The target was the flagellar FliJ protein of Celerinatantimonas.

Target sequence: MAINALMILCEQLKKQEQQAVAEFSQARQQLASFEHQLRQLEDYRHNYMLQAMERGSDGMLAAGFHQYQSFIQTIEKAETEQQQSVVQLRTNVERKRQIWLDLANRHKALEQLIERQRQQKAQKQARAEQKLLDEYASMQFVRQSLFPD

Starting minibinder sequence: MSEKEKVKKLKKEIKKRIKKLRKAKKKASKSGDDIVEVFSINFQITKAEIILHGLENFDDPFPLDFLIEMFED

Co-folded model of the target and the binder:
């Protein structure tokens, strides 16, 4: 494969790698936001449970306790749903990380291949140039040997 | 406007918002392009449902203050 074609492919991989790392970073930020939302729900449920206990010690009616309990259960359901979302987002983040790492490895490997081919081409060109210089010197020697002034 | 009328109006607005959010979730789910958008809309529905549940089941001002603090962002 011609070195120019390899360089074009390498530039395409570099762009794909740059896009993949951006998508991985965005997914991490989105996951962090959802994890924060889950912690907010947990904190709200905990604070609400403490308030229900405090109001119970003040002689709140049994109907008031059931309303607090029902509300806590609603928050617990929300926590379960948010946790399920967090799990799926964690899986998505790992998938994007693997895509990025694969592209980064492929880009690096192609860069190394291109450099090896450049070195081989330069060495082959240097030997060909030396061969021509040797041939020219041989021709000049023969010419002076045949046509002495 | 009395506090009862303000609460009734707020419940009505929250129910209206939940309906809009459910339509948006259904639309986002059909496209299938962005699971994060669907999850974000679902969390907004969940928050609105928690607020509505509190308004429908409590006259106690602490649950309302707690709900306001929870969603003030």
């Amino acid at each position: 494969m011609a070195i120019n074609a390899l360089m074009i492919l390498c530039e395409q991989l570099k762009k794909q790698e740059q896009q993949a790392v951006a998508e991985f970073s965005q997914a991490r930020q989105q996951l962090a936001s959802f994890e924060h939302q889950l912690r907010q729900l947990e904190d709200y449920r905990h604070n609400y449970m403490l308030q229900a206990m405090e109001r119970g010690s003040d002689g709140m009616l049994a109907a008031g306790f059931h309303q607090y309990q029902s509300f806590i259960q609603t928050i617990e359901k929300a926590e379960t749903e948010q946790q399920q979302s967090v799990v799926q987002l964690r899986t998505n983040v790992e998938r994007k990380r693997q895509i990025w790492l694969d592209l980064a490895n492929r880009h690096k490997a192609l860069e190394q291949l291109i450099e090896r081919q450049r070195q081989q081409k330069a060495q082959k060109q240097a030997r060909a140039e030396q061969k021509l210089l040797d041939e020219y010197a041989s021709m000049q020697f023969v010419r002076q040997s045949l046509f002495p002034d | 406007m009395s506090e009862k009328e303000k609460v009734k109006k707020l419940k009505k607005e929250i129910k209206k918002r939940i309906k809009k959010l459910r339509k948006a979730k259904k639309k986002a789910s059909k496209s299938g392009d962005d699971i994060v958008e669907v999850f974000s809309i679902n969390f907004q529905i969940t928050k609105a449902e928690i607020i509505l549940h509190g308004l429908e089941n409590f006259d106690d001002p602490f649950p309302l203050d707690f709900l306001i603090e929870m969603f003030e962002d």

All structures and outcomes came from comparing computed models of the interface, and none was measured.

The first variant, S40M, lengthened a serine in the binder's second helix that only grazed target F34. Predicted affinity was essentially unchanged, and the starting design was retained. The methionine did settle against F34, but this added nonpolar contact apparently counted for little.

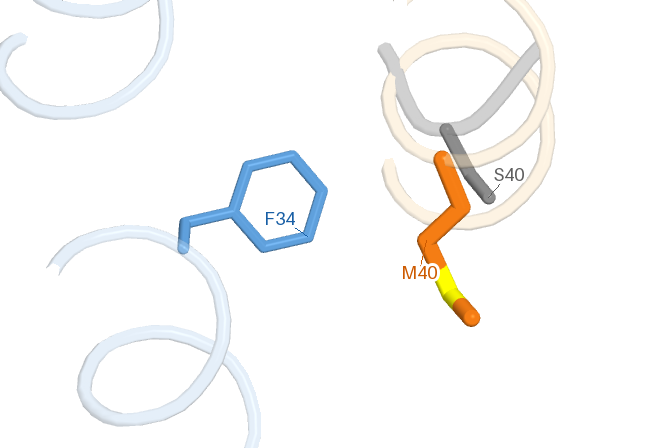
S40M beside target F34, with the old side chain in gray, the new one in orange and the target in blue. Each close-up shows one of several predicted models, with close polar atoms joined by dashes; the description keeps to bonds found in a majority of the models.

On the same helix, F43R exchanged a ring lying against target Q37, L41 and Q82 for a charged side chain. The modelled interface deteriorated, and the replacement was discarded. The variant could not be placed reliably, so its contacts were unknown, but burying a charge beside L41 was plausibly costly.

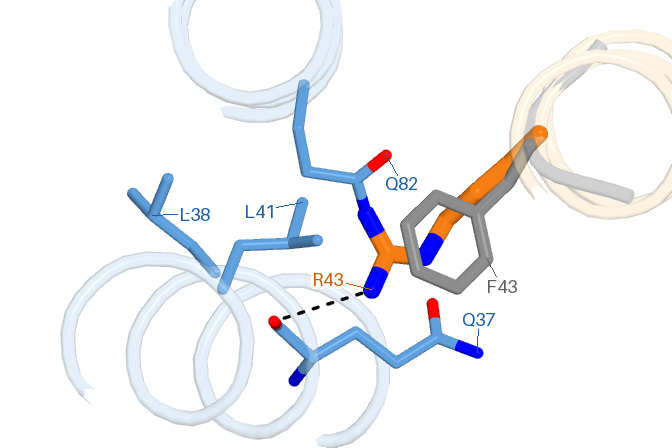
F43R with target Q37, L38, L41 and Q82.

F58V+F62E altered the loop after the binder's second helix, where F58 touched target Y48, Q67, Y68 and F71, and F62 touched target Y48 and Q51. By the model, this variant was less likely to bind, and both phenylalanines stayed. No dependable arrangement of the complex emerged. Loss of aromatic packing was a likely cause, although the two effects could not be separated.

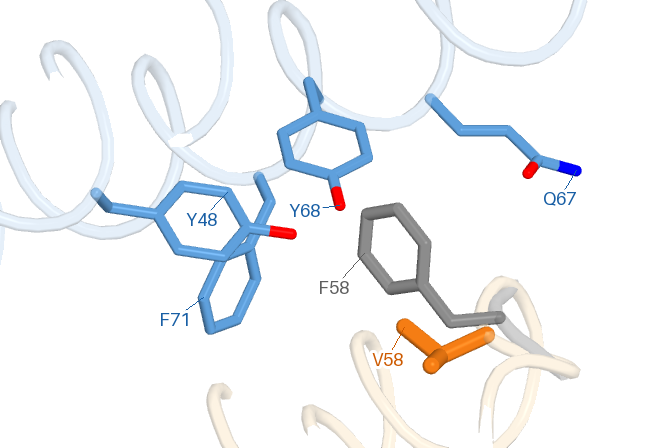
F58V, with the variant laid onto the earlier design's pose, among target Y48, Q67, Y68 and F71.

N42Q added a methylene to a second-helix asparagine that brushed target E81. Predicted binding stayed about level, and N42 was kept. The glutamine made the same marginal contact, suggesting that extra reach offered an amide little here.

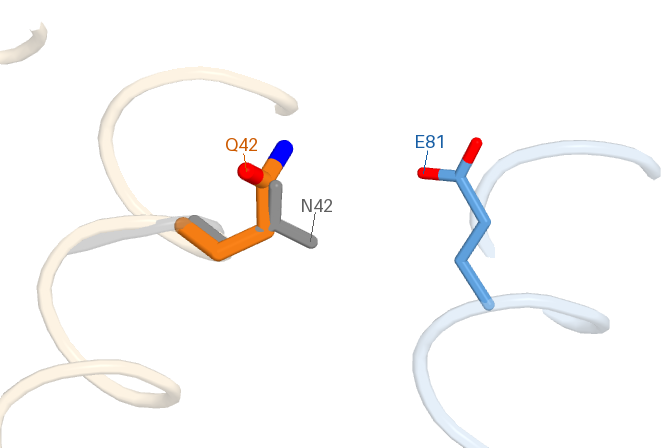
N42Q near target E81.

In the binder's third helix, M70V shortened a methionine that rested on target Y44 and formed a backbone hydrogen bond with it. The modelled interface neither improved nor deteriorated appreciably, so M70 remained. The valine made both kinds of contact with target Q40 instead, perhaps an even exchange.

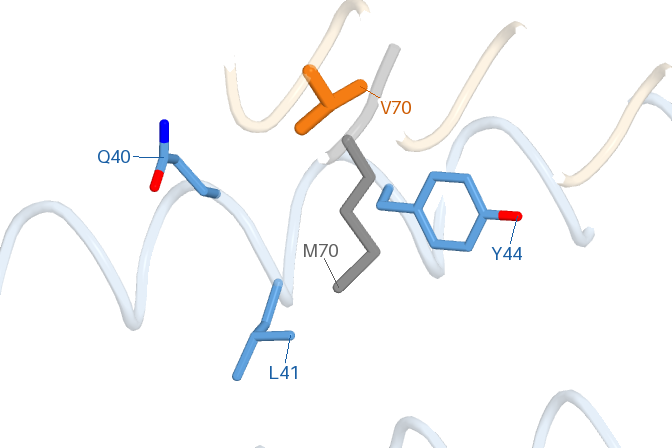
M70V with target Q40, L41 and Y44.

N42I+F66W combined a nonpolar residue at the binder's glancing contact with target E81 and a larger ring at a third-helix position lying on target Y44. Predicted affinity decreased, and neither replacement was adopted. The model gave no trustworthy placement, leaving no contacts from which to explain the loss or assign it to either position.

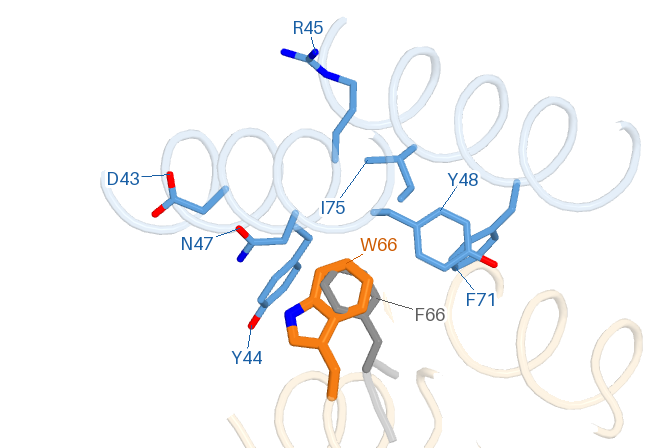
F66W with target D43, Y44, R45, N47, Y48, F71 and I75.

The next variant was I50L+F58Y. Binder I50, in the second helix, sat against target F71 and I75, while the loop residue F58 met target Y48, Q67, Y68 and F71. The pair had little effect on predicted binding and was not carried forward. L50 kept the isoleucine's partners, whereas Y58 retained only Y68. New packing of binder L67 against target Y44, and of binder M70 against target Q40, may have compensated.

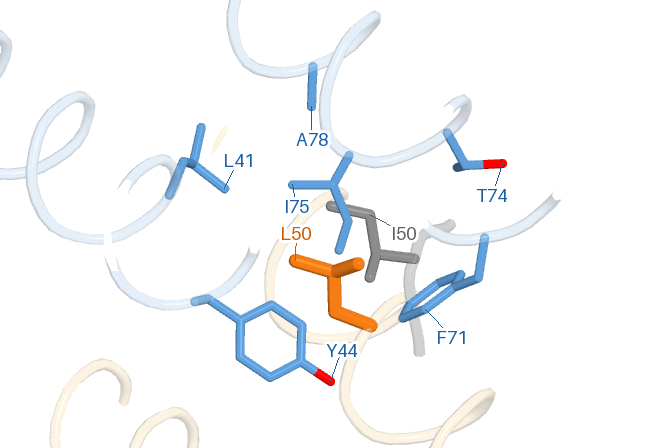
I50L among target L41, Y44, F71, T74, I75 and A78.

E69D shortened a third-helix glutamate that had a backbone hydrogen bond to target Y44. By the model, binding was about as likely as before, and E69 stayed. The aspartate had no persistent partner on the target, which implied that the bond had contributed little.

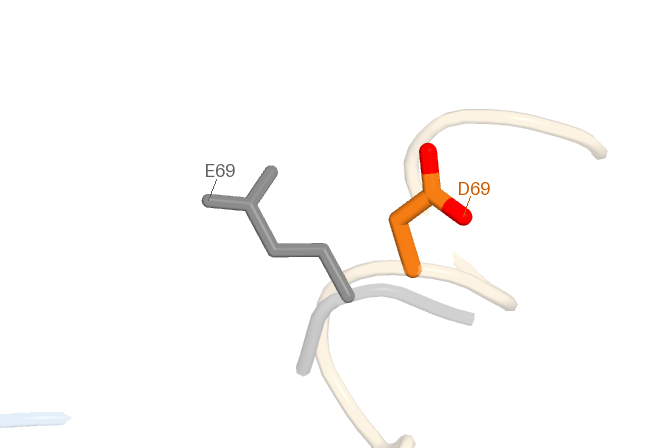
E69D, with no target residue close enough to be drawn.

E69M+D73N removed the charge from that same glutamate and from the binder's terminal aspartate, which lightly touched target Q40. Predicted affinity again held steady, leaving the starting sequence as the best design so far. M69 lay against target Y44, N73 skimmed Q40 and Y44, and binder F62 gained contact with target R55. Neither acidic group therefore seemed essential.

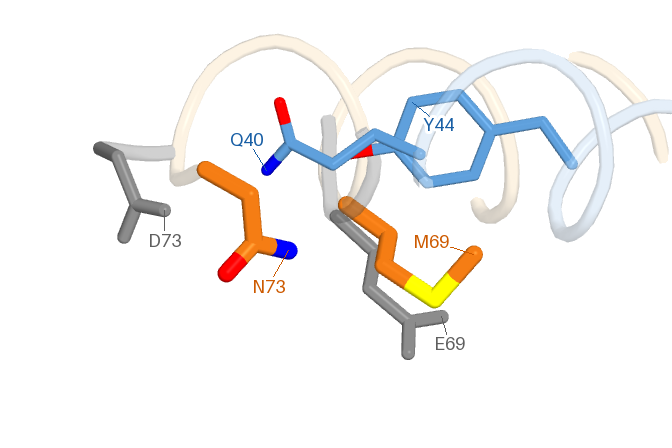
E69M+D73N with target Q40 and Y44.

F43Y added a hydroxyl to the second-helix ring that contacted target Q37, L41 and Q82. The modelled interface improved, and this variant became the best design so far. The tyrosine kept the same neighbours, and a hydrogen bond appeared farther along, between binder H53 and target T74. Unlike arginine, tyrosine preserved an aromatic face for L41, and its polar tip probably suited the surrounding glutamines, although it showed no hydrogen bond to them in this model.

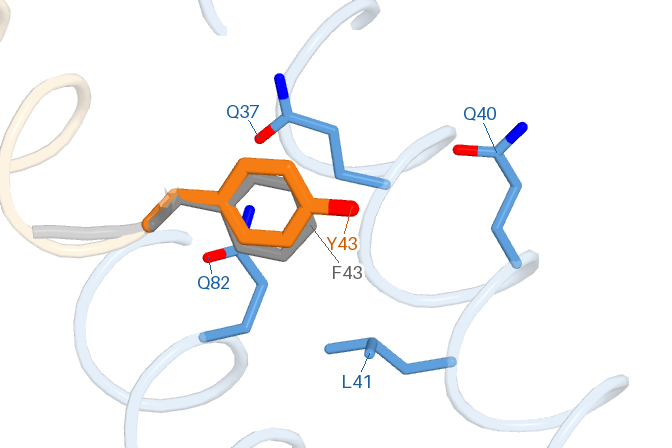
F43Y with target Q37, Q40, L41 and Q82.

With Y43 in place, F66W was tested alone, enlarging a third-helix ring that now lay among target Y44, Y48, F71 and I75. The replacement was predicted to weaken binding and was rejected. The tryptophan touched target L41 and Y44 instead. Binder P63 gained contact with Y44, but binder M70 lost it, and binder F62 parted from target Q51. The indole was probably too bulky for the phenylalanine's site and disturbed its neighbours.

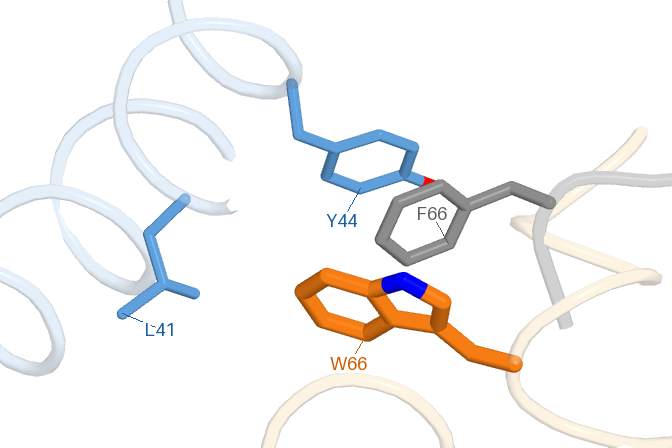
F66W, with the old binder laid onto the new pose, beside target L41 and Y44.

F58V+F62E was then applied to the Y43 design, in which binder F58 contacted target Q67, Y68 and F71, and binder F62 contacted target Y48, Q51 and R55. Predicted affinity decreased, so the loop was left intact. V58 scarcely reached Y48 and Q67, E62 held no lasting contact, and the bond from binder H53 to target T74 disappeared. The glutamate thus formed no stable salt bridge with R55, and this surface appeared to prefer broad rings.

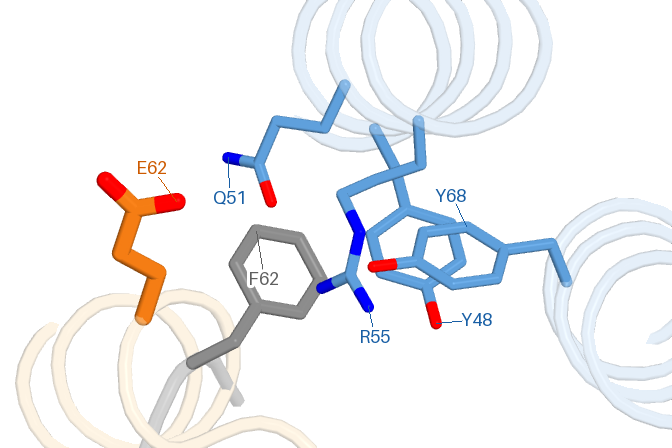
F62E with target Y48, Q51, R55 and Y68.

S40G+F66I removed the small binder side chain bordering target F34 and put a branched aliphatic residue in place of the ring among target Y44, Y48, F71 and I75. The modelled interface was comparable to that of the best design so far, and the pair was set aside. G40 still bordered F34, I66 kept Y44 and Y48, and binder H53 lost its bond to target T74. Position 66 seemed to tolerate a smaller hydrophobic residue more readily than a larger one.

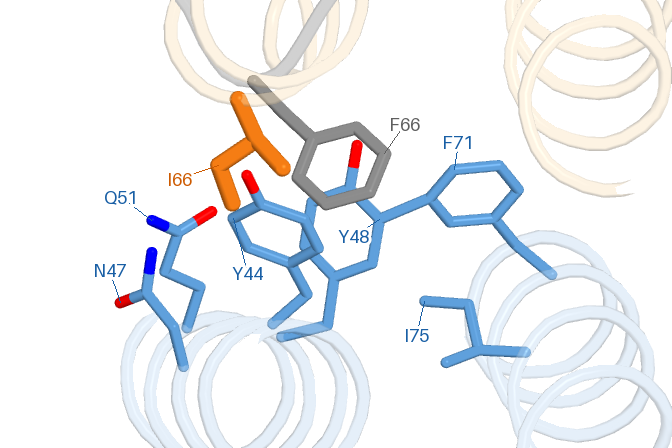
F66I among target Y44, N47, Y48, Q51, F71 and I75.

K9V replaced a lysine in the binder's first helix that had no regular contact with the target. No appreciable change in affinity was predicted, and K9 was retained. The valine was likewise unengaged, as expected of a position outside the interface.

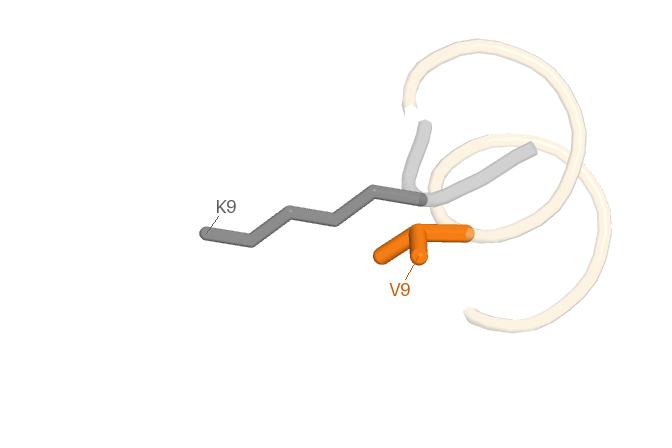
K9V, with no target residue near enough to be shown.

F62L substituted leucine for the loop ring that rested on target Y48, Q51 and R55. The model made this variant less likely to bind, and it was dropped. The leucine sustained no contact with the target. Hydrophobic character alone therefore seemed insufficient, and the ring's reach and flat face probably mattered, consistent with the earlier disengagement of glutamate here.

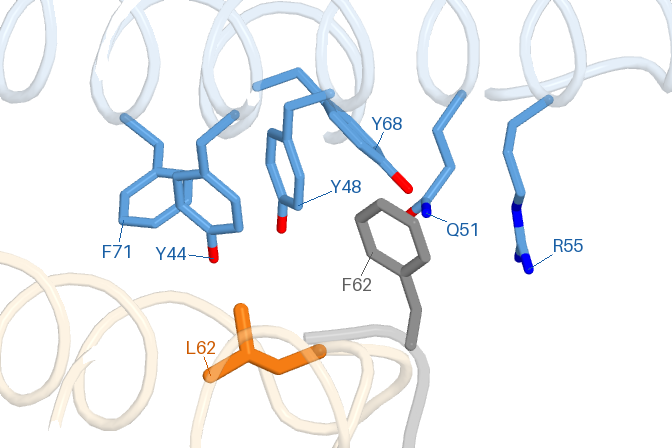
F62L with target Y44, Y48, Q51, R55, Y68 and F71.

G54M introduced a long side chain late in the binder's second helix, where glycine had only just reached target F71. Predicted affinity decreased sharply, and G54 was kept. Although the methionine lay against F71, binder I50 lost target I75, and binder H53 lost both its packing and its hydrogen bond with target S70. Glycine presumably allowed the helices a close approach that methionine obstructed.

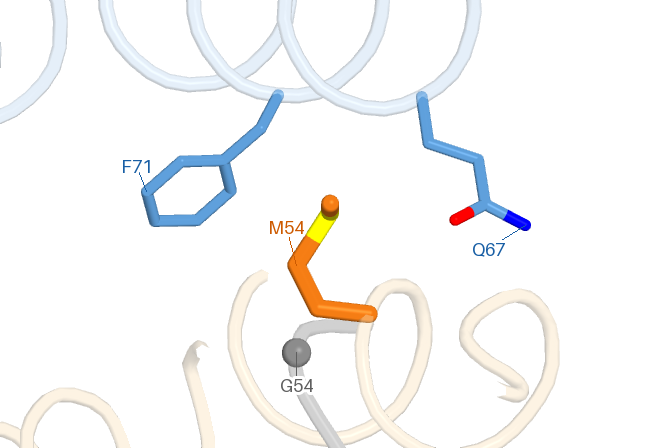
G54M beside target Q67 and F71.

I14V+F39L trimmed a first-helix isoleucine with no stable target contact and a second-helix phenylalanine that touched target F34, S85, Q88 and L89. Together the replacements were predicted to strengthen binding, and both joined F43Y in the best design so far. V14 remained out of contact, and L39 kept only F34 and S85. Binder S40 now packed against F34, and binder Y43 and K47 formed hydrogen bonds to target Q40 and Y44, respectively. Binder H53 gave up its packing with target S70 and its bond to T74. The smaller leucine may have let the helix reseat, but an indirect contribution from V14 could not be excluded.

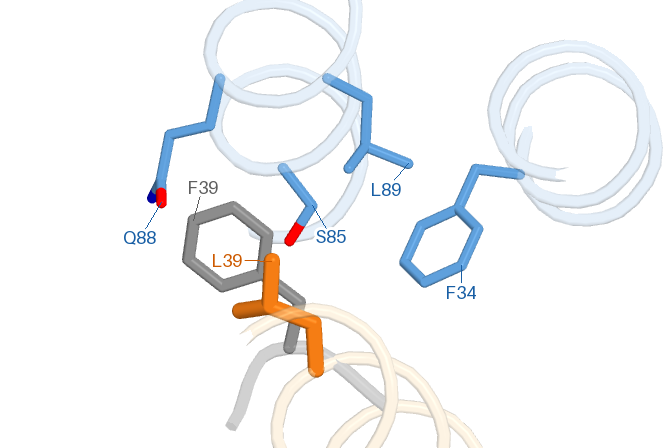
F39L with target F34, S85, Q88 and L89.

On that background, M70I placed a β-branched residue where the third-helix methionine lay against target Y44. The modelled interface deteriorated, and the replacement was not kept. I70 still touched Y44, but contacts shifted elsewhere. Binder L39 and I50 gained packing with target L89 and A78, and binder T46 bonded to target E81. Meanwhile, binder S40 and F58 separated from target F34 and Q67, and binder K47 lost its bond to Y44. This rearrangement may have been unfavorable overall, but branching alone was a poor explanation, since valine had been tolerated in the starting design.

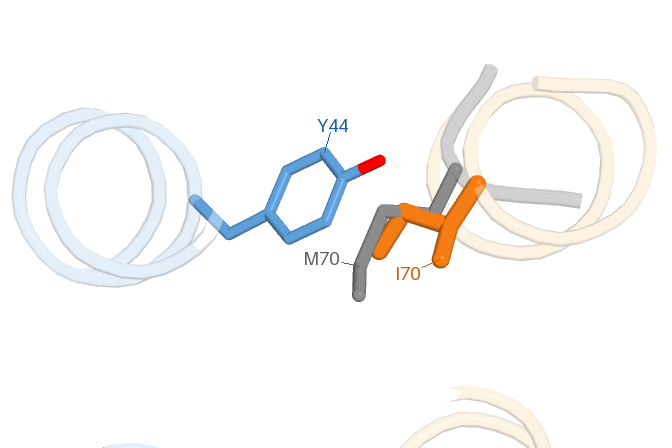
M70I beside target Y44.

The best design overall carried I14V+F39L+F43Y. Its interface was modelled with confidence, and its predicted binding was far stronger than that of the starting design.

Final sequence: MSEKEKVKKLKKEVKKRIKKLRKAKKKASKSGDDIVEVLSINYQITKAEIILHGLENFDDPFPLDFLIEMFED

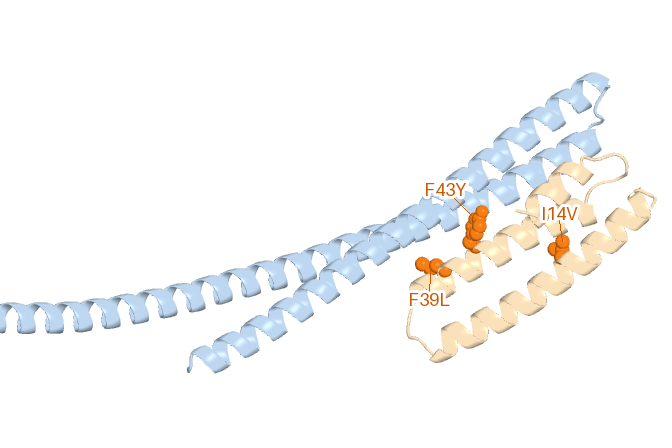
The whole final complex, with the target in pale blue, the binder in pale orange and the side chains that differ from the start as orange spheres.

Taken together, the predictions favored a binder that laid a largely hydrophobic helical face along the target's helices. In the final model, binder V36 and L39 covered target F34, T46 met target A78, and I50 lay against target F71, T74 and I75. Hydrogen bonds from binder K47 and D73 to target Y44, from H53 to target S70 and, through backbone, from N57 to target Q67 accompanied this packing. Binder position 43 did best with a polar-tipped aromatic ring beside target Q37, Q40 and L41, while leucine at 39 was favored in combination with V14. Beyond the second helix, the models supported keeping an aromatic residue at binder position 58, phenylalanine at 62, a hydrophobic residue no larger than phenylalanine at 66, and methionine at 70, which together covered target Y44, Y48, R55 and F71.

The predictions argued against arginine at binder position 43, tryptophan at 66, isoleucine at 70, stripping the loop of its rings and, most strongly, a long side chain in place of G54. They favored close fit across the whole interface over an added contact that displaced its neighbours.